A binder for this site on ArsD, the arsenical resistance operon transcriptional repressor from Bacillota, has to cover a chemically mixed surface. Aromatic and aliphatic side chains lie among polar groups and a lysine, partly on helix and partly on loop, and any polar group buried along with them needs a partner to replace the water it loses. Every structure and outcome described here is a computed prediction, and none comes from an experiment.

Target sequence: MKKNIEIFTLKGQDTATLNSGCSACSSGCEPVAHTIPSTITAFEEHYGALADITRFDLEEHNTKQVADRLQAVYTGSGEQLIITASNIRFILSKLAPIVAIDGRLVANNYVPTADELKYAIDHGKGIDASICS

Starting binder, a 92-residue minibinder: SRRNSLRAAREILKILKKKGPNVKGVGDKAKEAMKAIENADSDKEIVRRLAKVYKLLSKKQQEAAMDAIMKKLGPEEKYADFMMKFIRGIAQ

Structure prediction before any mutation:
Amino acid sequence: MKKNIEIFTLKGQDTATLNSGCSACSSGCEPVAHTIPSTITAFEEHYGALADITRFDLEEHNTKQVADRLQAVYTGSGEQLIITASNIRFILSKLAPIVAIDGRLVANNYVPTADELKYAIDHGKGIDASICS
Amino acid sequence: SRRNSLRAAREILKILKKKGPNVKGVGDKAKEAMKAIENADSDKEIVRRLAKVYKLLSKKQQEAAMDAIMKKLGPEEKYADFMMKFIRGIAQ
């Protein structure tokens, strides 16, 4: 049973940097960053049998289509938020990246790793949005 | 922050009034809300009064108002927190 992962992105809101904890390297230590594209690539390489991933982005997709789908995710998750073509860019500027698994919200304003997506699938649980602040 | 919330709310009310010119009572209700928000104790109360005026508009007028609101206030980071509260509050 493949899950369906949907990721809503906005340019400039899809990068996380993990450099803050790198103190063990005396030299040659590079900042570690991941992005939504690199997460998708890593997930498909290691866990691709578990889920299909679809990305929605205002640069690549119809604005109304993205807003309507995101509204369906929020409504299905019990969240009260009016999402329209007129406000979707504002909403994404505050909440992207937004991740849903089988139409249910699992993360916002957080770039998950491939392992975090696998964990969310395995446990039937969201990546708690409160840990993304 | 209350000052920024009031500034945003005043602009929203001006837009709501402008986008519902044929809706009877919208002008009066927007004027009443404009006075009431000056003495509001919280952003929640401010949003509640804005939502009442917003809901007088037809769906098409609401869409036009949201577009105008986002164009006017959306780029201003100082209003972002209030704008999220507004968008959530009208979903009620």
């Amino acid at each position: 049973m493949k899950k369906n992962i949907e990721i809503f992105t906005l340019k400039g809101q899809d990068t996380a940097t993990l450099n803050s904890g790198c103190s063990a390297c005396s030299s040659g230590c590079e900042p570690v960053a991941h992005t939504i594209p690199s997460t998708i690539t890593a997930f498909e390489e290691h866990y691709g049998a578990l889920a299909d991933i679809t990305r929605f982005d205002l640069e690549e997709h119809n604005t109304k289509q993205v807003a309507d789908r995101l509204q369906a995710v929020y409504t299905g998750s019990g969240e009260q938020l009016i999402i329209t073509a007129s406000n979707i860019r504002f909403i994404l500027s505050k909440l992207a990246p937004i991740v849903a698994i089988d139409g249910r919200l699992v993360a916002n304003n957080y770039v998950p790793t491939a392992d975090e997506l696998k964990y969310a699938i395995d446990h039937g649980k969201g990546i708690d949005a409160s840990i993304c602040s | 922050s209350r000052r920024n919330s009031l500034r945003a709310a005043r602009e929203i009310l001006k837009i709501l009034k402008k986008k519902g010119p044929n809706v009877k009572g919208v002008g009066d209700k927007a004027k009443e809300a404009m006075k009431a928000i000056e003495n509001a104790d919280s952003d929640k109360e401010i949003v509640r009064r804005l939502a009442k005026v917003y809901k007088l508009l037809s769906k098409k007028q609401q869409e036009a108002a949201m577009d105008a609101i986002m164009k006017k206030l959306g780029p201003e980071e100082k209003y972002a927190d209030f704008m999220m509260k507004f968008i959530r509050g009208i979903a009620q």

On the target, the site comprises loop residues Q80, L81, I82, T84 and S86 and helical residues N87, F90, I91, K94 and L95. The binder meets it chiefly with helices 4 and 5. Each change is made to the binder and judged against the incumbent, the best design so far, which is initially the starting sequence.

The first design carries A80S, in helix 5, where the alanine rests against target F90. Predicted affinity is essentially unchanged, and the incumbent stays. The serine keeps the F90 contact and hydrogen-bonds to target K94. The new bond may only repay the cost of taking the hydroxyl out of water.

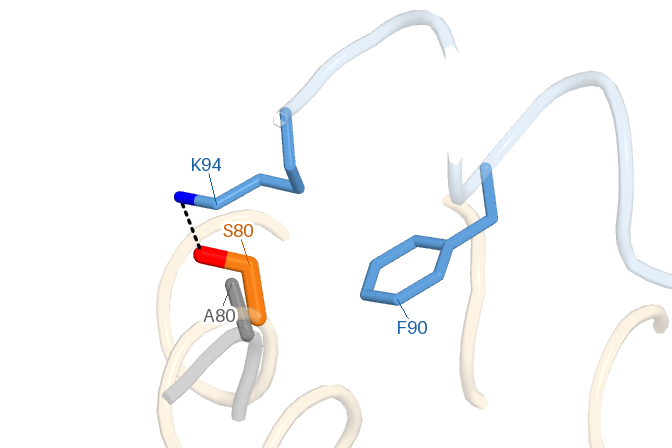
A80S beside target F90 and K94, with the old side chain gray, the new one orange and target residues blue, as in all the close-ups. Each close-up shows one of several predicted models, with close polar atoms joined by dashes; the text follows the consensus of the predictions, so the two can differ.

Y79D replaces a helix 5 tyrosine that has no steady contact with the target. Predicted affinity is much lower, and no reliable binding arrangement emerges. Interface contacts do not explain this. The ring may support the binder's own fold, a role that a short, charged aspartate would fill poorly.

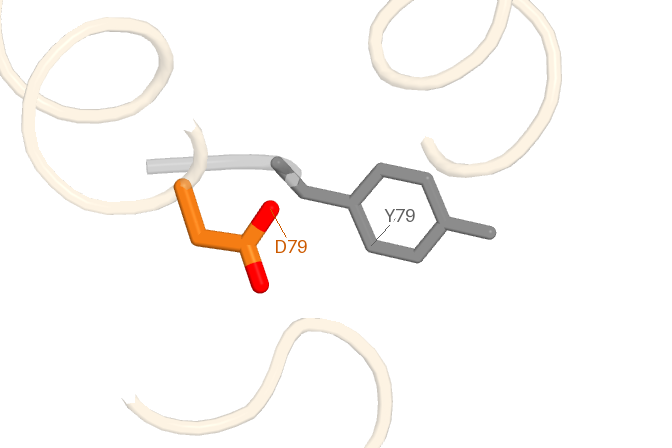
Y79D overlaid on the incumbent's pose, with no target residue near enough to draw.

R88M changes a helix 5 arginine that lies against target L81. The result is a large fall in predicted affinity. The methionine only grazes target Q80 and L81. It offers a long nonpolar chain but no charge, so the arginine's charged end or greater reach may matter, although no salt bridge is seen.

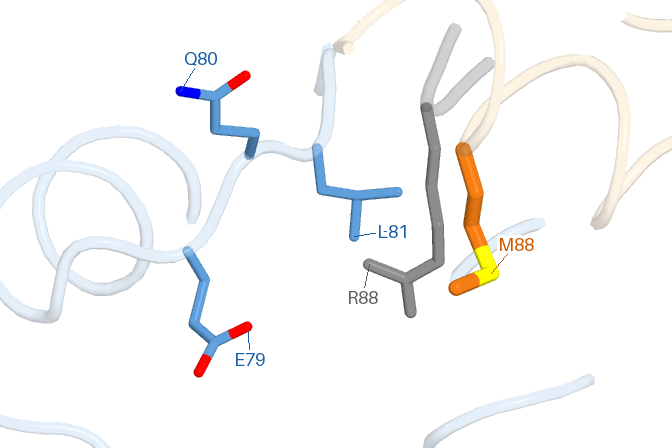
R88M with target E79, Q80 and L81.

A91L enlarges a helix 5 alanine that nestles against target Q80, L81 and I82. Predicted affinity is lower. The leucine keeps only the I82 contact, and binder M66 loses target N87. The larger side chain probably holds the helix away from a loop that alanine can approach closely.

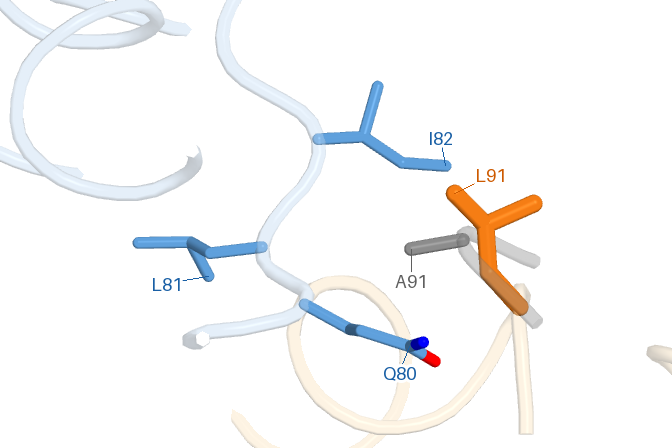
A91L with target Q80, L81 and I82.

P75G falls in the loop between helices 4 and 5, where the proline makes no lasting target contact. This design has higher predicted affinity and becomes the incumbent, so G75 is carried forward. The glycine makes no lasting contact either, which suggests an indirect effect. Exchanging the most constrained backbone for the most permissive may let the two helices settle more favorably.

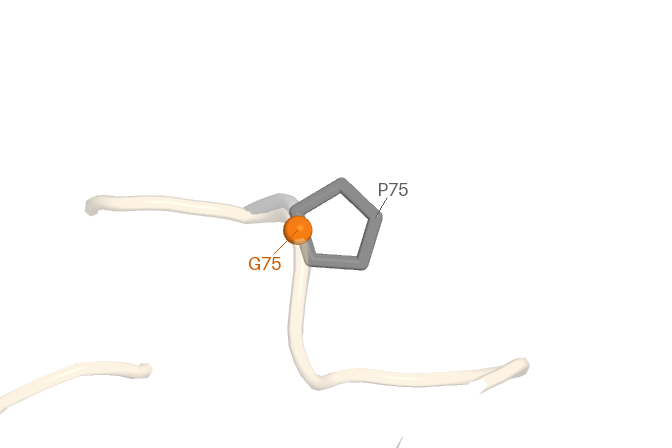
P75G, with no target residue within drawing range.

I87F alters a helix 5 isoleucine in contact with target L81, I82 and F90. Predicted affinity rises, and the design with both G75 and F87 is the new incumbent. The phenylalanine lies against target N87 and F90, and its backbone hydrogen-bonds to the backbone of target I82. Elsewhere, binder M66 gains contact with target S86, while binder R88 loosens from target L81. The ring seems to suit this largely nonpolar patch and to seat the helix where the main chains can pair.

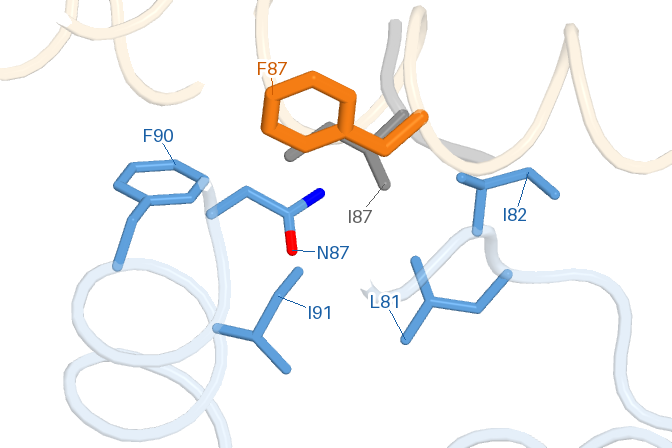
I87F among target L81, I82, N87, F90 and I91.

D67A removes a helix 4 carboxylate from a residue that only brushes target S86. Predicted affinity drops sharply, and the complex can no longer be modelled with confidence. So slight a contact does not account for the loss. The aspartate may contribute through its charge or through interactions within the binder.

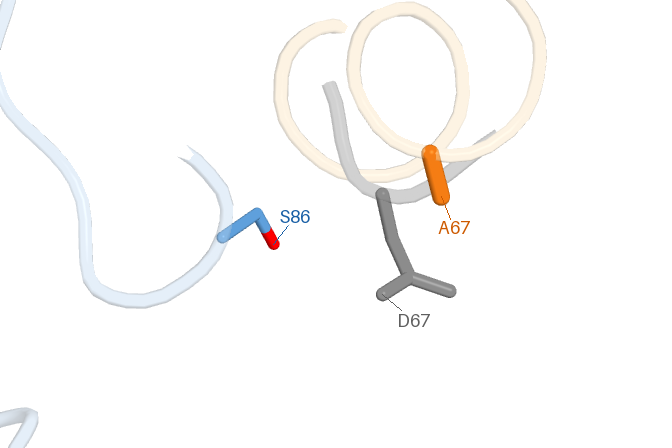
D67A overlaid on the incumbent's pose, near target S86.

R88M is next made in the current incumbent, where the arginine has only marginal contact with target Q80, L81 and L95. Predicted affinity is again much lower, this time without a dependable pose. Since the arginine matters even when loosely engaged, its value probably lies less in packing than in charge or in supporting the binder's structure.

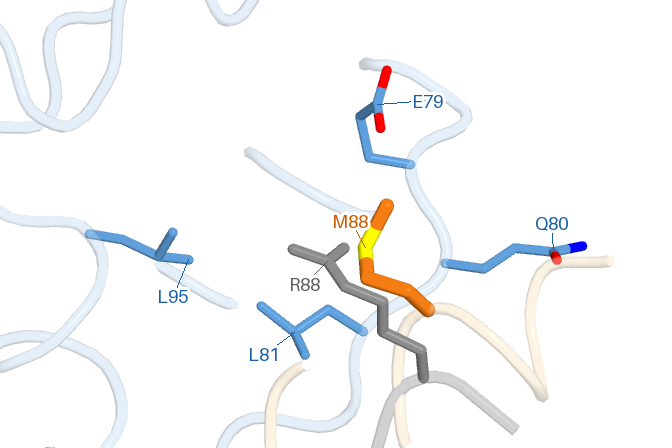
R88M overlaid on the incumbent's pose, with target E79, Q80, L81 and L95.

E63I replaces a helix 4 glutamate that makes glancing contact with target S86. A steep decline in predicted affinity follows, and the binder's placement becomes uncertain. The contacts offer little explanation. As at binder position 67, an acid near the serine has given way to a nonpolar group, which suggests that this edge of the interface favors polar or charged residues.

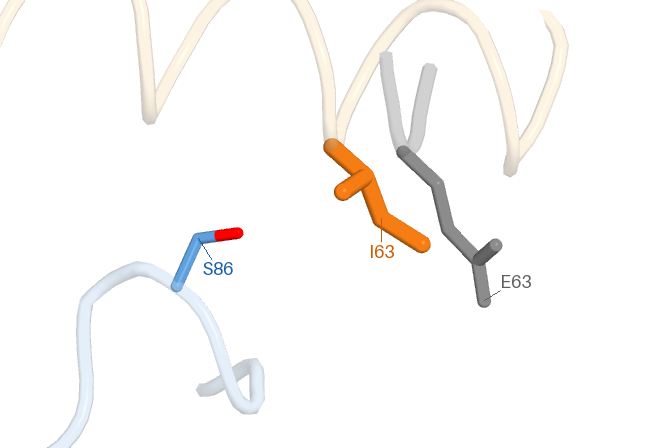
E63I overlaid on the incumbent's pose, near target S86.

A91E returns to the binder alanine that fits against target Q80, L81 and I82. Predicted affinity is far lower, with no well-defined complex. Glutamate, like leucine, is probably too large here. It would also bring a charge against nonpolar residues and close to target E79, which may explain why it fares worse still.

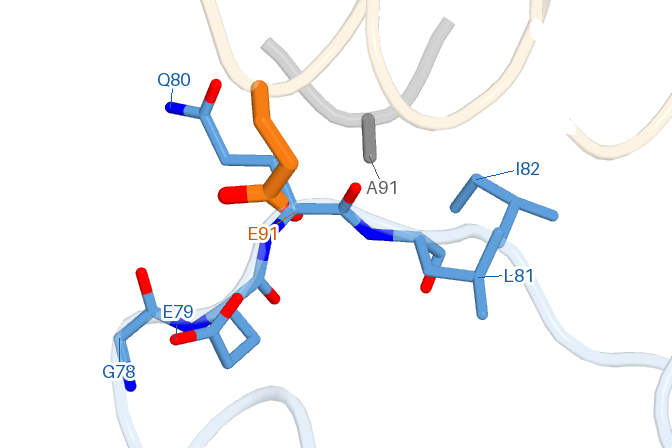
A91E overlaid on the incumbent's pose, with target G78, E79, Q80, L81 and I82.

A80Y puts an aromatic ring on the binder where alanine meets target F90. This design shows much lower predicted affinity and cannot be placed reliably on the target. Because serine is tolerated here, the hydroxyl is an unlikely cause. More plausibly, the broad, rigid ring crowds the target helix.

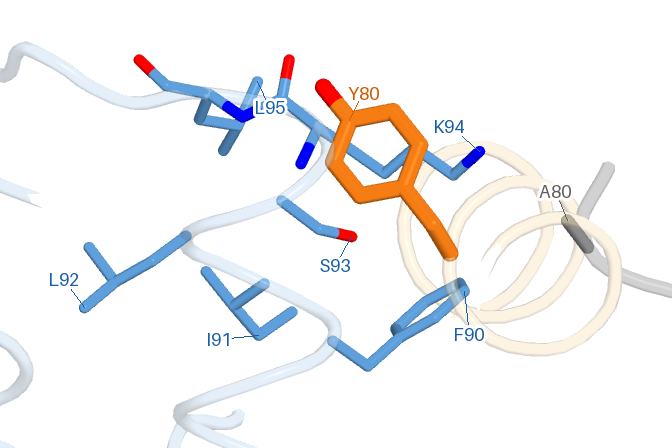
A80Y overlaid on the incumbent's pose, with target F90, I91, L92, S93, K94 and L95.

M84Q changes a helix 5 methionine that in the incumbent lies against target F90, I91 and K94. Predicted affinity falls by a wide margin, and no trustworthy pose is found. Glutamine is similar in length, so polarity is the likely cause. Its amide would sit among hydrocarbon groups that cannot satisfy its need for hydrogen bonds.

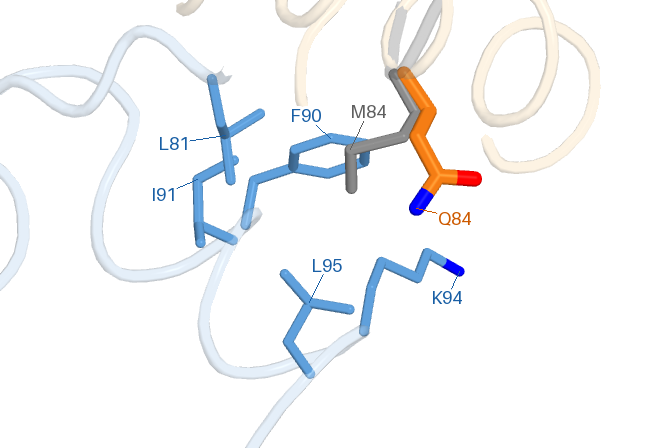
M84Q overlaid on the incumbent's pose, with target L81, F90, I91, K94 and L95.

F87L replaces the binder phenylalanine that contacts target N87 and F90 and shares a backbone hydrogen bond with target I82. Predicted affinity is about the same, and the incumbent keeps F87. Leucine preserves these interactions and also reaches target I91, while binder M66 loses target S86. Aromaticity therefore appears dispensable. Unlike the original isoleucine, both leucine and phenylalanine are unbranched at the β-carbon, which may ease the approach of the two backbones.

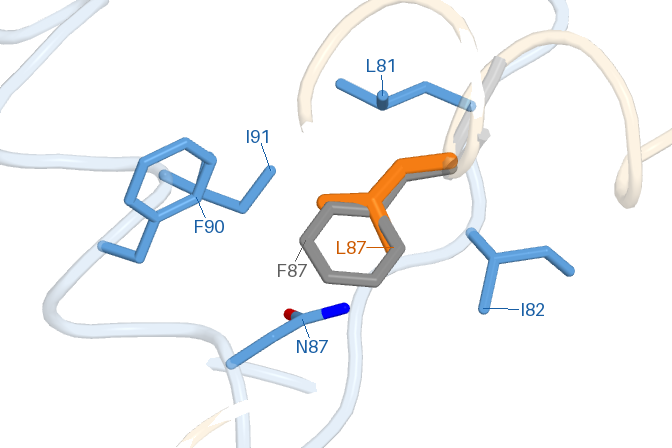
F87L among target L81, I82, N87, F90 and I91.

A80E introduces an acid at the binder alanine next to target F90. The change leaves predicted affinity roughly level and is not carried forward. The glutamate keeps the F90 contact and forms a salt bridge with target K94, but binder E77 loses its own bridge to that lysine. One ion pair apparently substitutes for another. The flexible glutamate can presumably turn aside where tyrosine cannot.

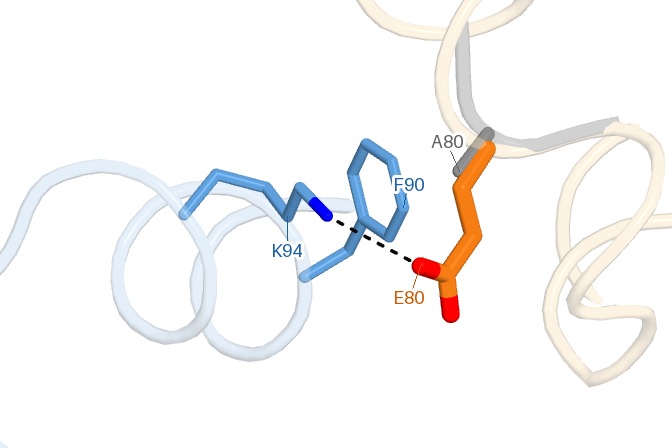
A80E with target F90 and K94.

D67M places a long nonpolar side chain at the helix 4 aspartate that skims target S86. Predicted affinity is much lower. The binder shifts its pose, the methionine finds no stable target contact, and binder M66 loses target S86. Small and large nonpolar replacements both do badly, so the loss of the carboxylate is a likelier cause than size.

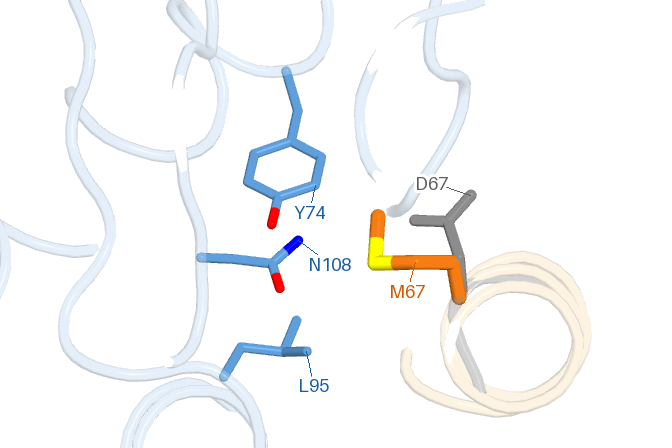
D67M with the incumbent overlaid on the new pose, showing target Y74, L95 and N108.

F87H exchanges one ring for another at the binder position that contacts target N87 and F90 and bonds through its backbone to target I82. The outcome is far lower predicted affinity, with no credible docking arrangement. Histidine is aromatic but polar, and its ring nitrogens are probably costly to bury here. Taken with the leucine result, this suggests that hydrophobicity matters more than a ring.

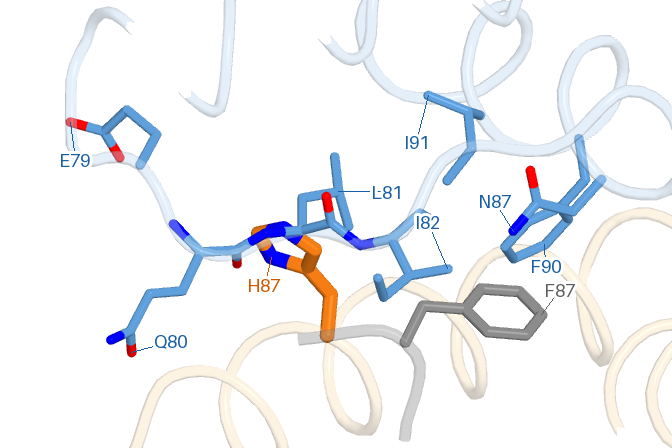
F87H overlaid on the incumbent's pose, with target E79, Q80, L81, I82, N87, F90 and I91.

The best design overall carries P75G and I87F. Its predicted affinity is much higher than that of the starting binder, and its interface is modelled with confidence.

Final sequence: SRRNSLRAAREILKILKKKGPNVKGVGDKAKEAMKAIENADSDKEIVRRLAKVYKLLSKKQQEAAMDAIMKKLGGEEKYADFMMKFFRGIAQ

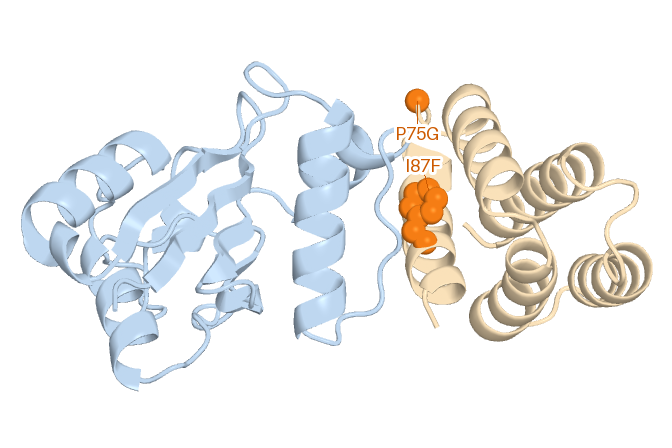
The whole final complex, with the target pale blue, the binder pale orange and the side chains that differ from the start shown as orange spheres.

For this target, the predictions favor a nonpolar surface built around target F90, which binder M70, A80, M83, M84 and F87 all contact. Binder position 84 does well with methionine, and position 87 with phenylalanine or leucine, either of which allows the backbone hydrogen bond to target I82. Alanine is favored at binder position 91, close against the target loop from Q80 to I82. Binder position 80 accepts alanine, serine or glutamate, although an added polar link to target K94, already paired with binder E77, brings no predicted gain. Binder M66, I90 and Q92 also contact the target loop, but like M70, E77 and M83 they are not varied, so their preferences remain unknown.

Around this core, the predictions favor glycine over proline at binder position 75 and the retention of binder E63, D67, Y79 and R88, despite their slight or absent target contacts. They disfavor polar side chains at binder positions 84 and 87, larger ones at 91, a bulky ring at 80, and nonpolar replacements for the charged residues at 63, 67 and 88.